Designing a minibinder against a Vibrio helicase

The target is a superfamily II DNA and RNA helicase from Vibrio.

Target sequence: MFHLHTTNRLAVTHHHWAHQSESIKRLAGLSDQKQWILFTAECPRPSLDIFSSYNVNCGNMIHLKPSKTLCERAIVEKAIKSRNASAIVASNKISTFDQKVLSDLAAEYGCQVIFIEKGHMHYH

Starting binder sequence: SKDRAERFLKFLLALYPSAKKPAEGIAKRVKSGNFEFKSLLKEIISFLEKHAGIKIELPGENIN

The two are predicted to dock like this:
């Protein structure tokens, strides 16, 4: 009866990003651009040791805190339309239908949206 | 750089348009190019928290 929900928060966050290697590899190429990489508040804080090991330019990363006025979907849409982000990392709590809509929109505006799992620690 | 600072401010104002009017002074300073980049980032972040109740962080920047 071992469970991880009471484990050290940094270790759980590190474990979460360790399972996202394909997504992080995609960010490395995008991080060489002049634009930002946005992480929504629903994402775990990026683990710099993991991201830098994939050669992501961590200086271009912005991590939002929760907004009282805008939901995650609305924030992603605004960020896409701003043309100021090369990549947007958001949680998979956004519906699969909206993920398709946002991905198509991102392609139109010249950026990429990556949807990740929010994290197992929330699940406990 | 001036270009990166302009893109940062533009991005944040696109996300939080209510901050546009209060940010006019910062916008002028960014346009002038007379600033140190990390200091300007700290100022913009502090400004958004104070005037819009919005908290952001830059994980890859050593600001604190």

All structures and binding outcomes here are computed predictions, and none has been measured in an experiment.

Problem 1. The first trial pairs F8L, in the binder's first helix, with G60L, in its C-terminal loop. How do the two leucines fare?

Solution. The variant scores below the starting design, which remains the best design so far. Binder Phe8 lies against target Trp36 and Ile62, whereas the smaller leucine reaches only Trp36. Binder Leu60 finds no lasting partner, and neighbouring Pro59 loses target Pro46 and His63. Either substitution could be responsible.

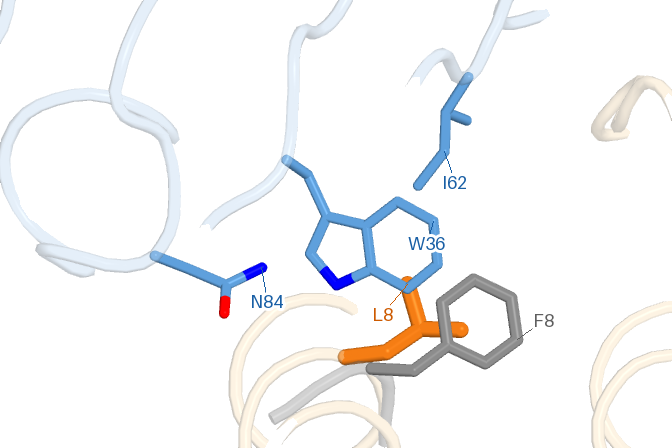
F8L beside target Trp36 and Ile62, with the old side chain in gray, the new one in orange and target residues in blue. Each close-up shows one of several predicted models, with close polar atoms joined by dashes; the text goes by what most predictions agree on, which may be fewer bonds.

Problem 2. E57D shortens an acidic side chain in the binder's loop by one carbon. What follows?

Solution. The modelled interaction is about unchanged, and the substitution is not kept. Aspartate preserves the salt bridge to target Arg45 and the backbone hydrogen bond to His63. It gives up the salt bridge to target Lys65 and rests against His63 instead, which suggests that this second bridge is dispensable.

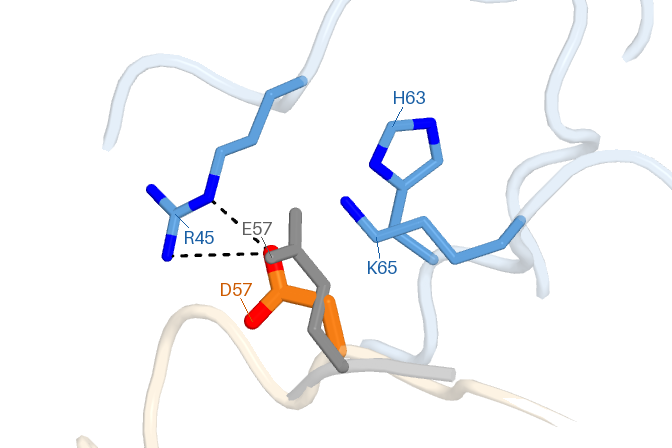
E57D among target Arg45, His63 and Lys65.

Problem 3. What happens when P59I replaces a proline in the binder's loop with a branched hydrocarbon side chain?

Solution. The design is predicted to bind worse. Isoleucine keeps proline's contacts with target Pro46, Met61 and His63, adds Arg45, and makes a backbone hydrogen bond with Met61. Elsewhere, however, binder Arg4, Arg7 and Glu57 each lose an interaction. Proline restricts the backbone, and that shape may be worth more than extra local contact.

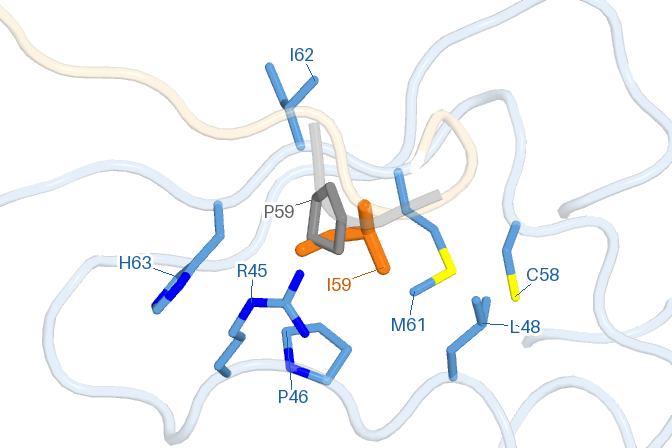
P59I near target Arg45, Pro46, Met61 and His63.

Problem 4. F8V puts a small, branched residue in the binder's first helix. How does it compare with the starting design?

Solution. It scores below it. Like leucine earlier, valine touches target Trp36 but misses Ile62, and binder Arg4 and Arg7 rearrange their contacts nearby. Since this substitution comes alone, it is better evidence that the phenylalanine ring is useful, probably because it spans both hydrophobic strand residues.

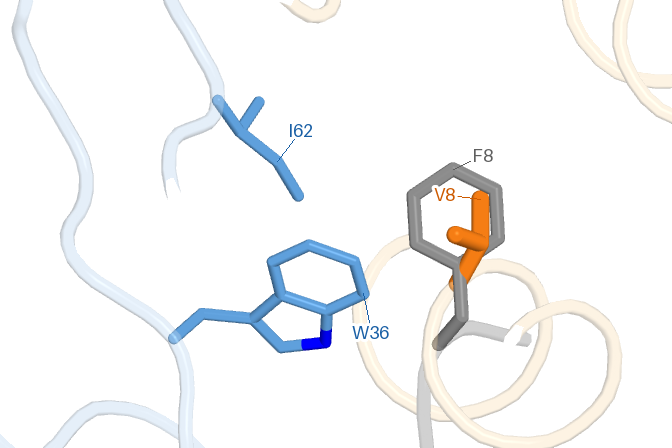
F8V next to target Trp36 and Ile62.

Problem 5. F11W enlarges an aromatic side chain one helical turn further along the binder. What does that do?

Solution. The modelled interaction gets weaker. Binder Phe11 nestles among target Trp36, Leu38, Ile62, Ala79, Asn84 and Ala85. Tryptophan keeps most of these neighbours but loses both alanines, so its bulkier ring probably cannot settle into the site as closely.

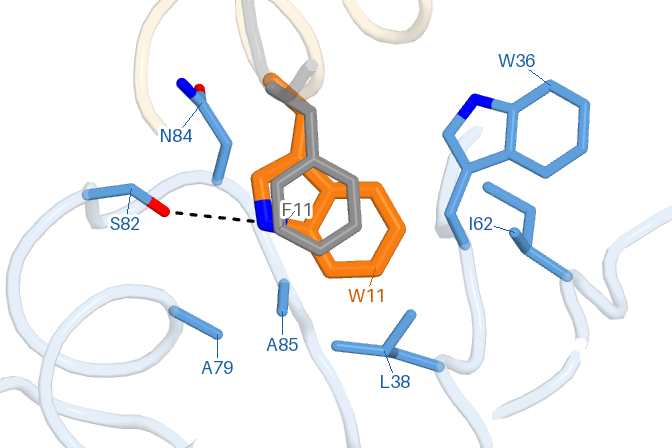
F11W among target Trp36, Leu38, Ile62, Ala79, Asn84 and Ala85.

Problem 6. A14Y and L15F bring adjacent aromatic rings to the binder's first helix. Which way does the prediction move?

Solution. The pair is predicted to bind worse. Binder Ala14 only grazes the target, while Tyr14 meets target Lys78, Lys81 and Ser82 and hydrogen-bonds to the Lys81 backbone. Binder Phe15 retains leucine's contacts with target Lys78 and Ala79 and adds Leu64 and Ile75. Yet binder Phe11 loses target Ala79 and Ala85. The added bulk may unseat it, though neither substitution is tested alone.

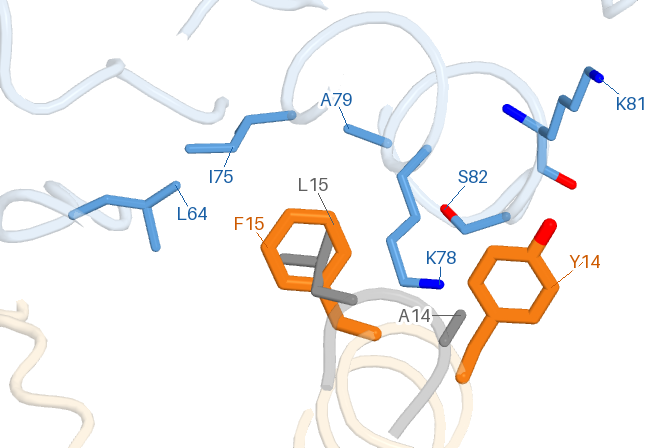
A14Y and L15F near target Leu64, Ile75, Lys78, Ala79, Lys81 and Ser82.

Problem 7. R4Y, early in the binder's first helix, is combined with the loop substitution E57D. What is the result?

Solution. This variant scores above the starting design and becomes the best design so far, so both substitutions carry forward. Like arginine, binder Tyr4 touches target Trp36 and hydrogen-bonds to the Gly59 backbone, but it also lies against Gly59. Binder Arg7 takes over the hydrogen bond to target Asn60 and gains contact with Trp36, including a backbone hydrogen bond. Binder Asp57 behaves as it does alone, where it makes little difference. That points to tyrosine as the likely source of the gain, perhaps because its flat ring suits this surface and leaves room for Arg7.

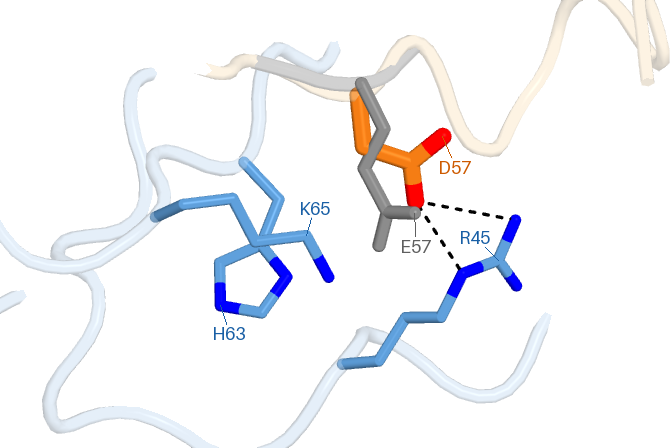
E57D, one of this trial's substitutions, with target Arg45, His63 and Lys65.

Problem 8. F11W and L58W place tryptophan in both the binder's helix and its loop. How does the design respond?

Solution. It scores far below the best design so far, and the binder cannot be placed reliably on the target. Beforehand, binder Phe11 and Leu58 both touch target Ile62, so enlarging both may crowd one spot. F11W is already unfavorable alone, and the share due to L58W is unknown.

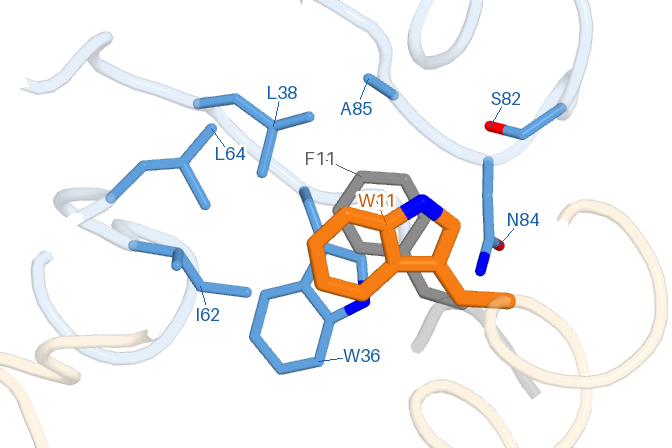
F11W with target Trp36, Leu38, Ile62, Ser82, Asn84 and Ala85.

Problem 9. In the binder's loop, K55Y exchanges a charge for a ring, and I56Q makes a hydrophobic residue polar. What do they do together?

Solution. The modelled interaction gets much weaker. Binder Tyr55 keeps the backbone hydrogen bond with target Lys65, and Gln56 still touches target Leu64. The binder shifts, however: its Asp57 switches salt-bridge partners from target Arg45 to Lys65, and its Leu15 loses a backbone hydrogen bond to target Lys78. A polar amide may be a poor neighbour for leucine, but the trial does not separate the two substitutions.

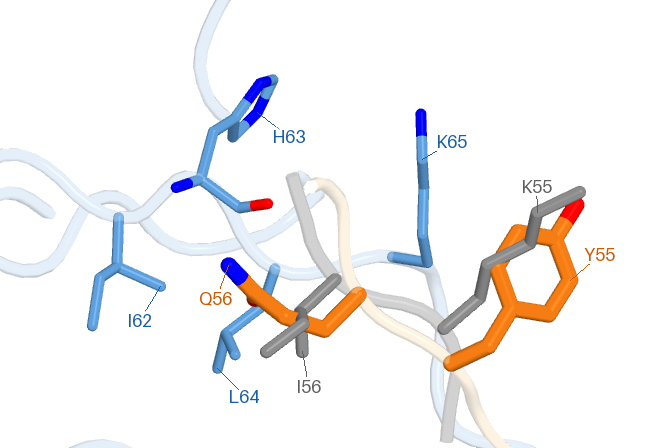
K55Y and I56Q along target Ile62, His63, Leu64 and Lys65.

Problem 10. K10F in the binder's first helix and E61V in its loop each swap a charged side chain for a hydrophobic one. How does this variant rank?

Solution. It is predicted to bind better, and both substitutions join the best design so far. Binder Phe10 rests against target Asn84, which lysine only brushes. Binder Val61, like the glutamate, scarcely reaches target Gly59. Meanwhile, binder Arg7 loses its hydrogen bond to target Asn60, and Ile56 eases away from target Leu64. The new ring contact may help, but the contacts do not settle which substitution matters.

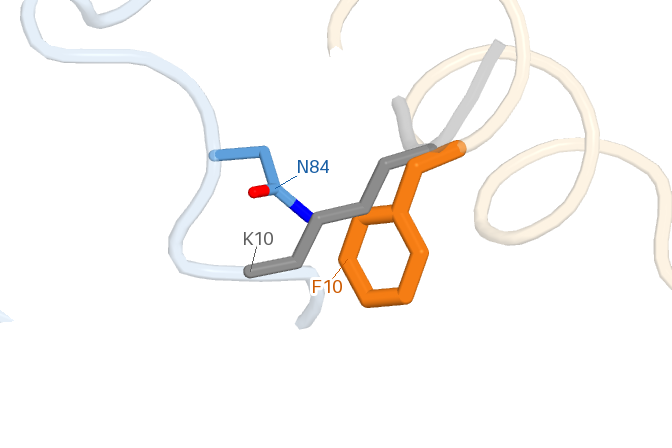
K10F beside target Asn84.

Problem 11. L15K adds a charge to the binder's first helix, while G60P stiffens its loop. What is the effect?

Solution. The design is predicted to bind far worse, with no dependable bound arrangement. Binder Leu15 had leaned on target Lys78 and Ala79, so lysine there might bring like charges together. Binder Gly60 had made little contact, but proline could forbid a backbone shape the loop needs. Either explanation, or both, could apply.

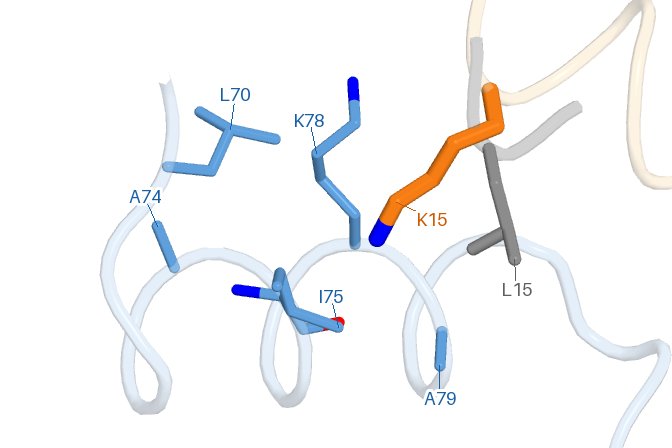
L15K, with the variant laid onto the earlier design's pose, near target Ile75, Lys78 and Ala79.

Problem 12. What comes of F8R in the binder's helix together with I56T in its loop?

Solution. The variant scores far below the best design so far, and its position on the target is too uncertain to interpret. Binder Phe8 had covered target Trp36 and Ile62, while Ile56 had skimmed the strand from Ile62 to Leu64. Burying a charge against that hydrophobic patch is plausibly costly, although threonine may contribute too.

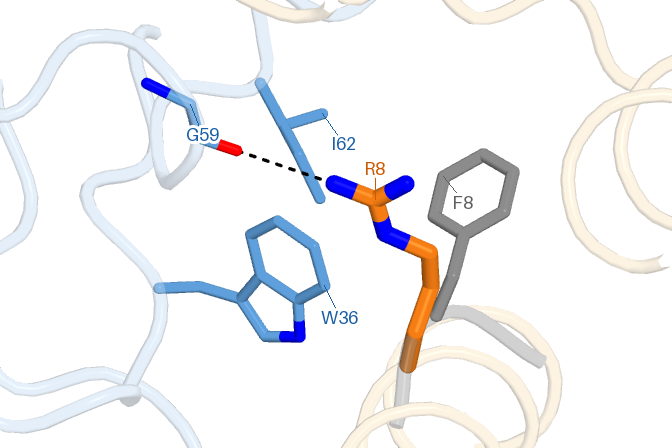
F8R near target Trp36, Gly59 and Ile62.

Problem 13. F11I removes a ring from the binder's helix, and K55W adds one to its loop. How does the exchange turn out?

Solution. The modelled interaction gets weaker. Binder Ile11 holds on to target Trp36 and Asn84 but loses Leu38, Ile62 and Ala85. Binder Trp55 simply repeats lysine's contact and backbone hydrogen bond with target Lys65. The lost contacts suggest an underfilled site at position 11, though the paired trial cannot prove it.

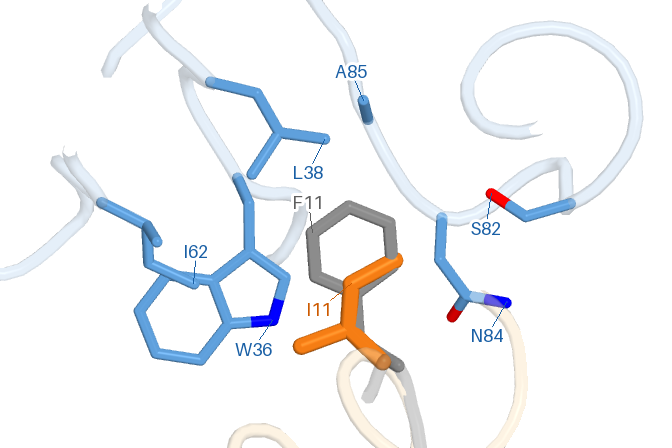
F11I among target Trp36, Leu38, Ile62, Asn84 and Ala85.

Problem 14. P59L puts leucine in place of the binder's loop proline. Where does it land?

Solution. It scores below the best design so far. Like isoleucine, leucine keeps proline's partners and adds target Arg45 and a backbone hydrogen bond to Met61. This time nothing is lost elsewhere, so the contacts do not explain the result. A benefit from proline's rigidity would fit both trials.

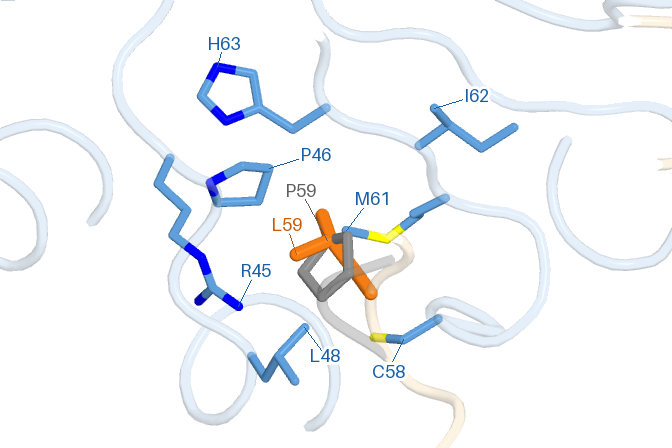
P59L near target Arg45, Pro46, Met61 and His63.

Problem 15. F8I in the binder's helix comes with G60Y in its loop. What does the prediction say?

Solution. The variant is predicted to bind much worse. Binder Tyr60 lies against target Cys58, which glycine hardly reaches, while Ile8 keeps target Trp36 and loses Ile62. Leucine and valine at position 8 lose that same contact. Replacing the flexible glycine may add to the cost, but that change is not tested alone.

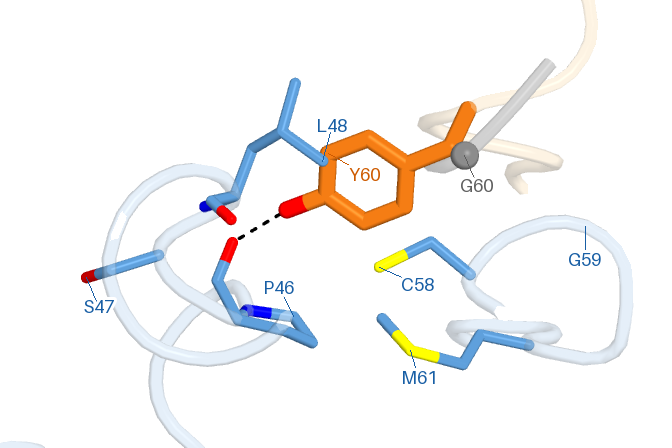
G60Y near target Leu48, Cys58 and Gly59.

Problem 16. I54V trims one methyl group from a residue in the binder's loop. What difference, if any, does it make?

Solution. The modelled interaction gets stronger, and the substitution is kept. Binder Ile54 has only a glancing contact with target Ser67, and valine has equally light ones with Ser67 and Leu64. These offer no clear reason for the gain.

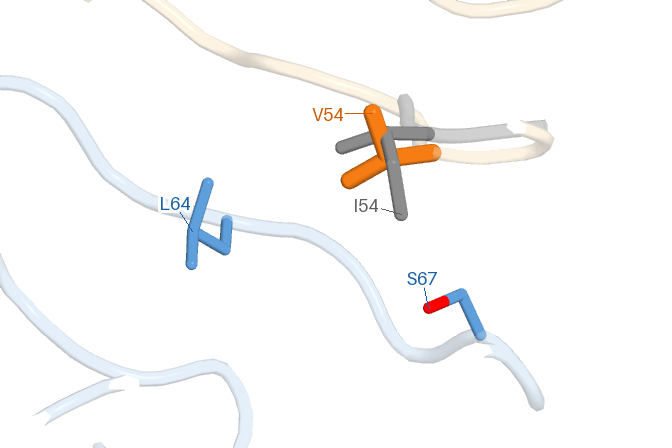
I54V near target Leu64 and Ser67.

This last variant is the best design overall. It carries R4Y, K10F, I54V, E57D and E61V, has a confidently modelled interface, and is predicted to bind far better than the starting design.

Final binder sequence: SKDYAERFLFFLLALYPSAKKPAEGIAKRVKSGNFEFKSLLKEIISFLEKHAGVKIDLPGVNIN

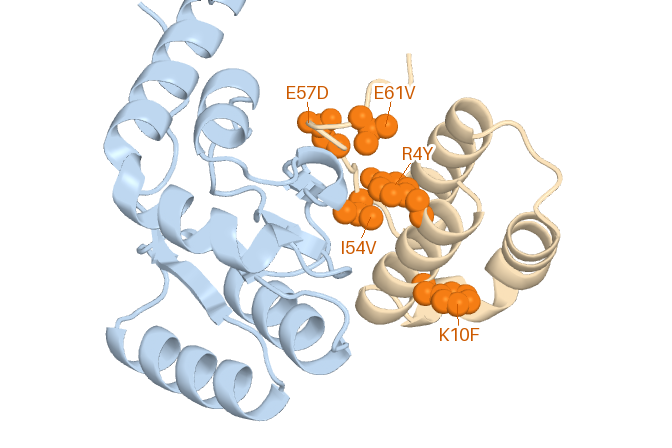
The whole final complex, with the target in pale blue, the binder in pale orange and the side chains that differ from the start as orange spheres.

Against this target, the predictions favor a binder helix with closely fitted hydrophobic side chains. Phenylalanine at position 8 spans target Trp36 and Ile62, phenylalanine at 11 fills the adjoining site around Leu38 and Ala85, and leucine at 15 meets target Lys78 and Ala79. Around them, binder Tyr4 and Arg7 combine contact with target Trp36 and hydrogen bonds to the target's backbone. Binder Phe10 and Val61 are favored as a pair.

In the binder's loop, the predictions favor backbone hydrogen bonds from positions 55 and 57 to target Lys65 and His63, an acid at 57 that reaches target Arg45, proline at 59 and valine at 54. They disfavor smaller aliphatic residues at 8, tryptophan at 11 and replacing Pro59 with leucine or isoleucine. With less certainty, since the substitutions come in pairs, they also disfavor positive charge at 8 or 15, isoleucine at 11, polar residues at 56, added bulk at 14, 15 or 58, and replacing Gly60. Extra contacts alone are a poor guide to stronger predicted binding here.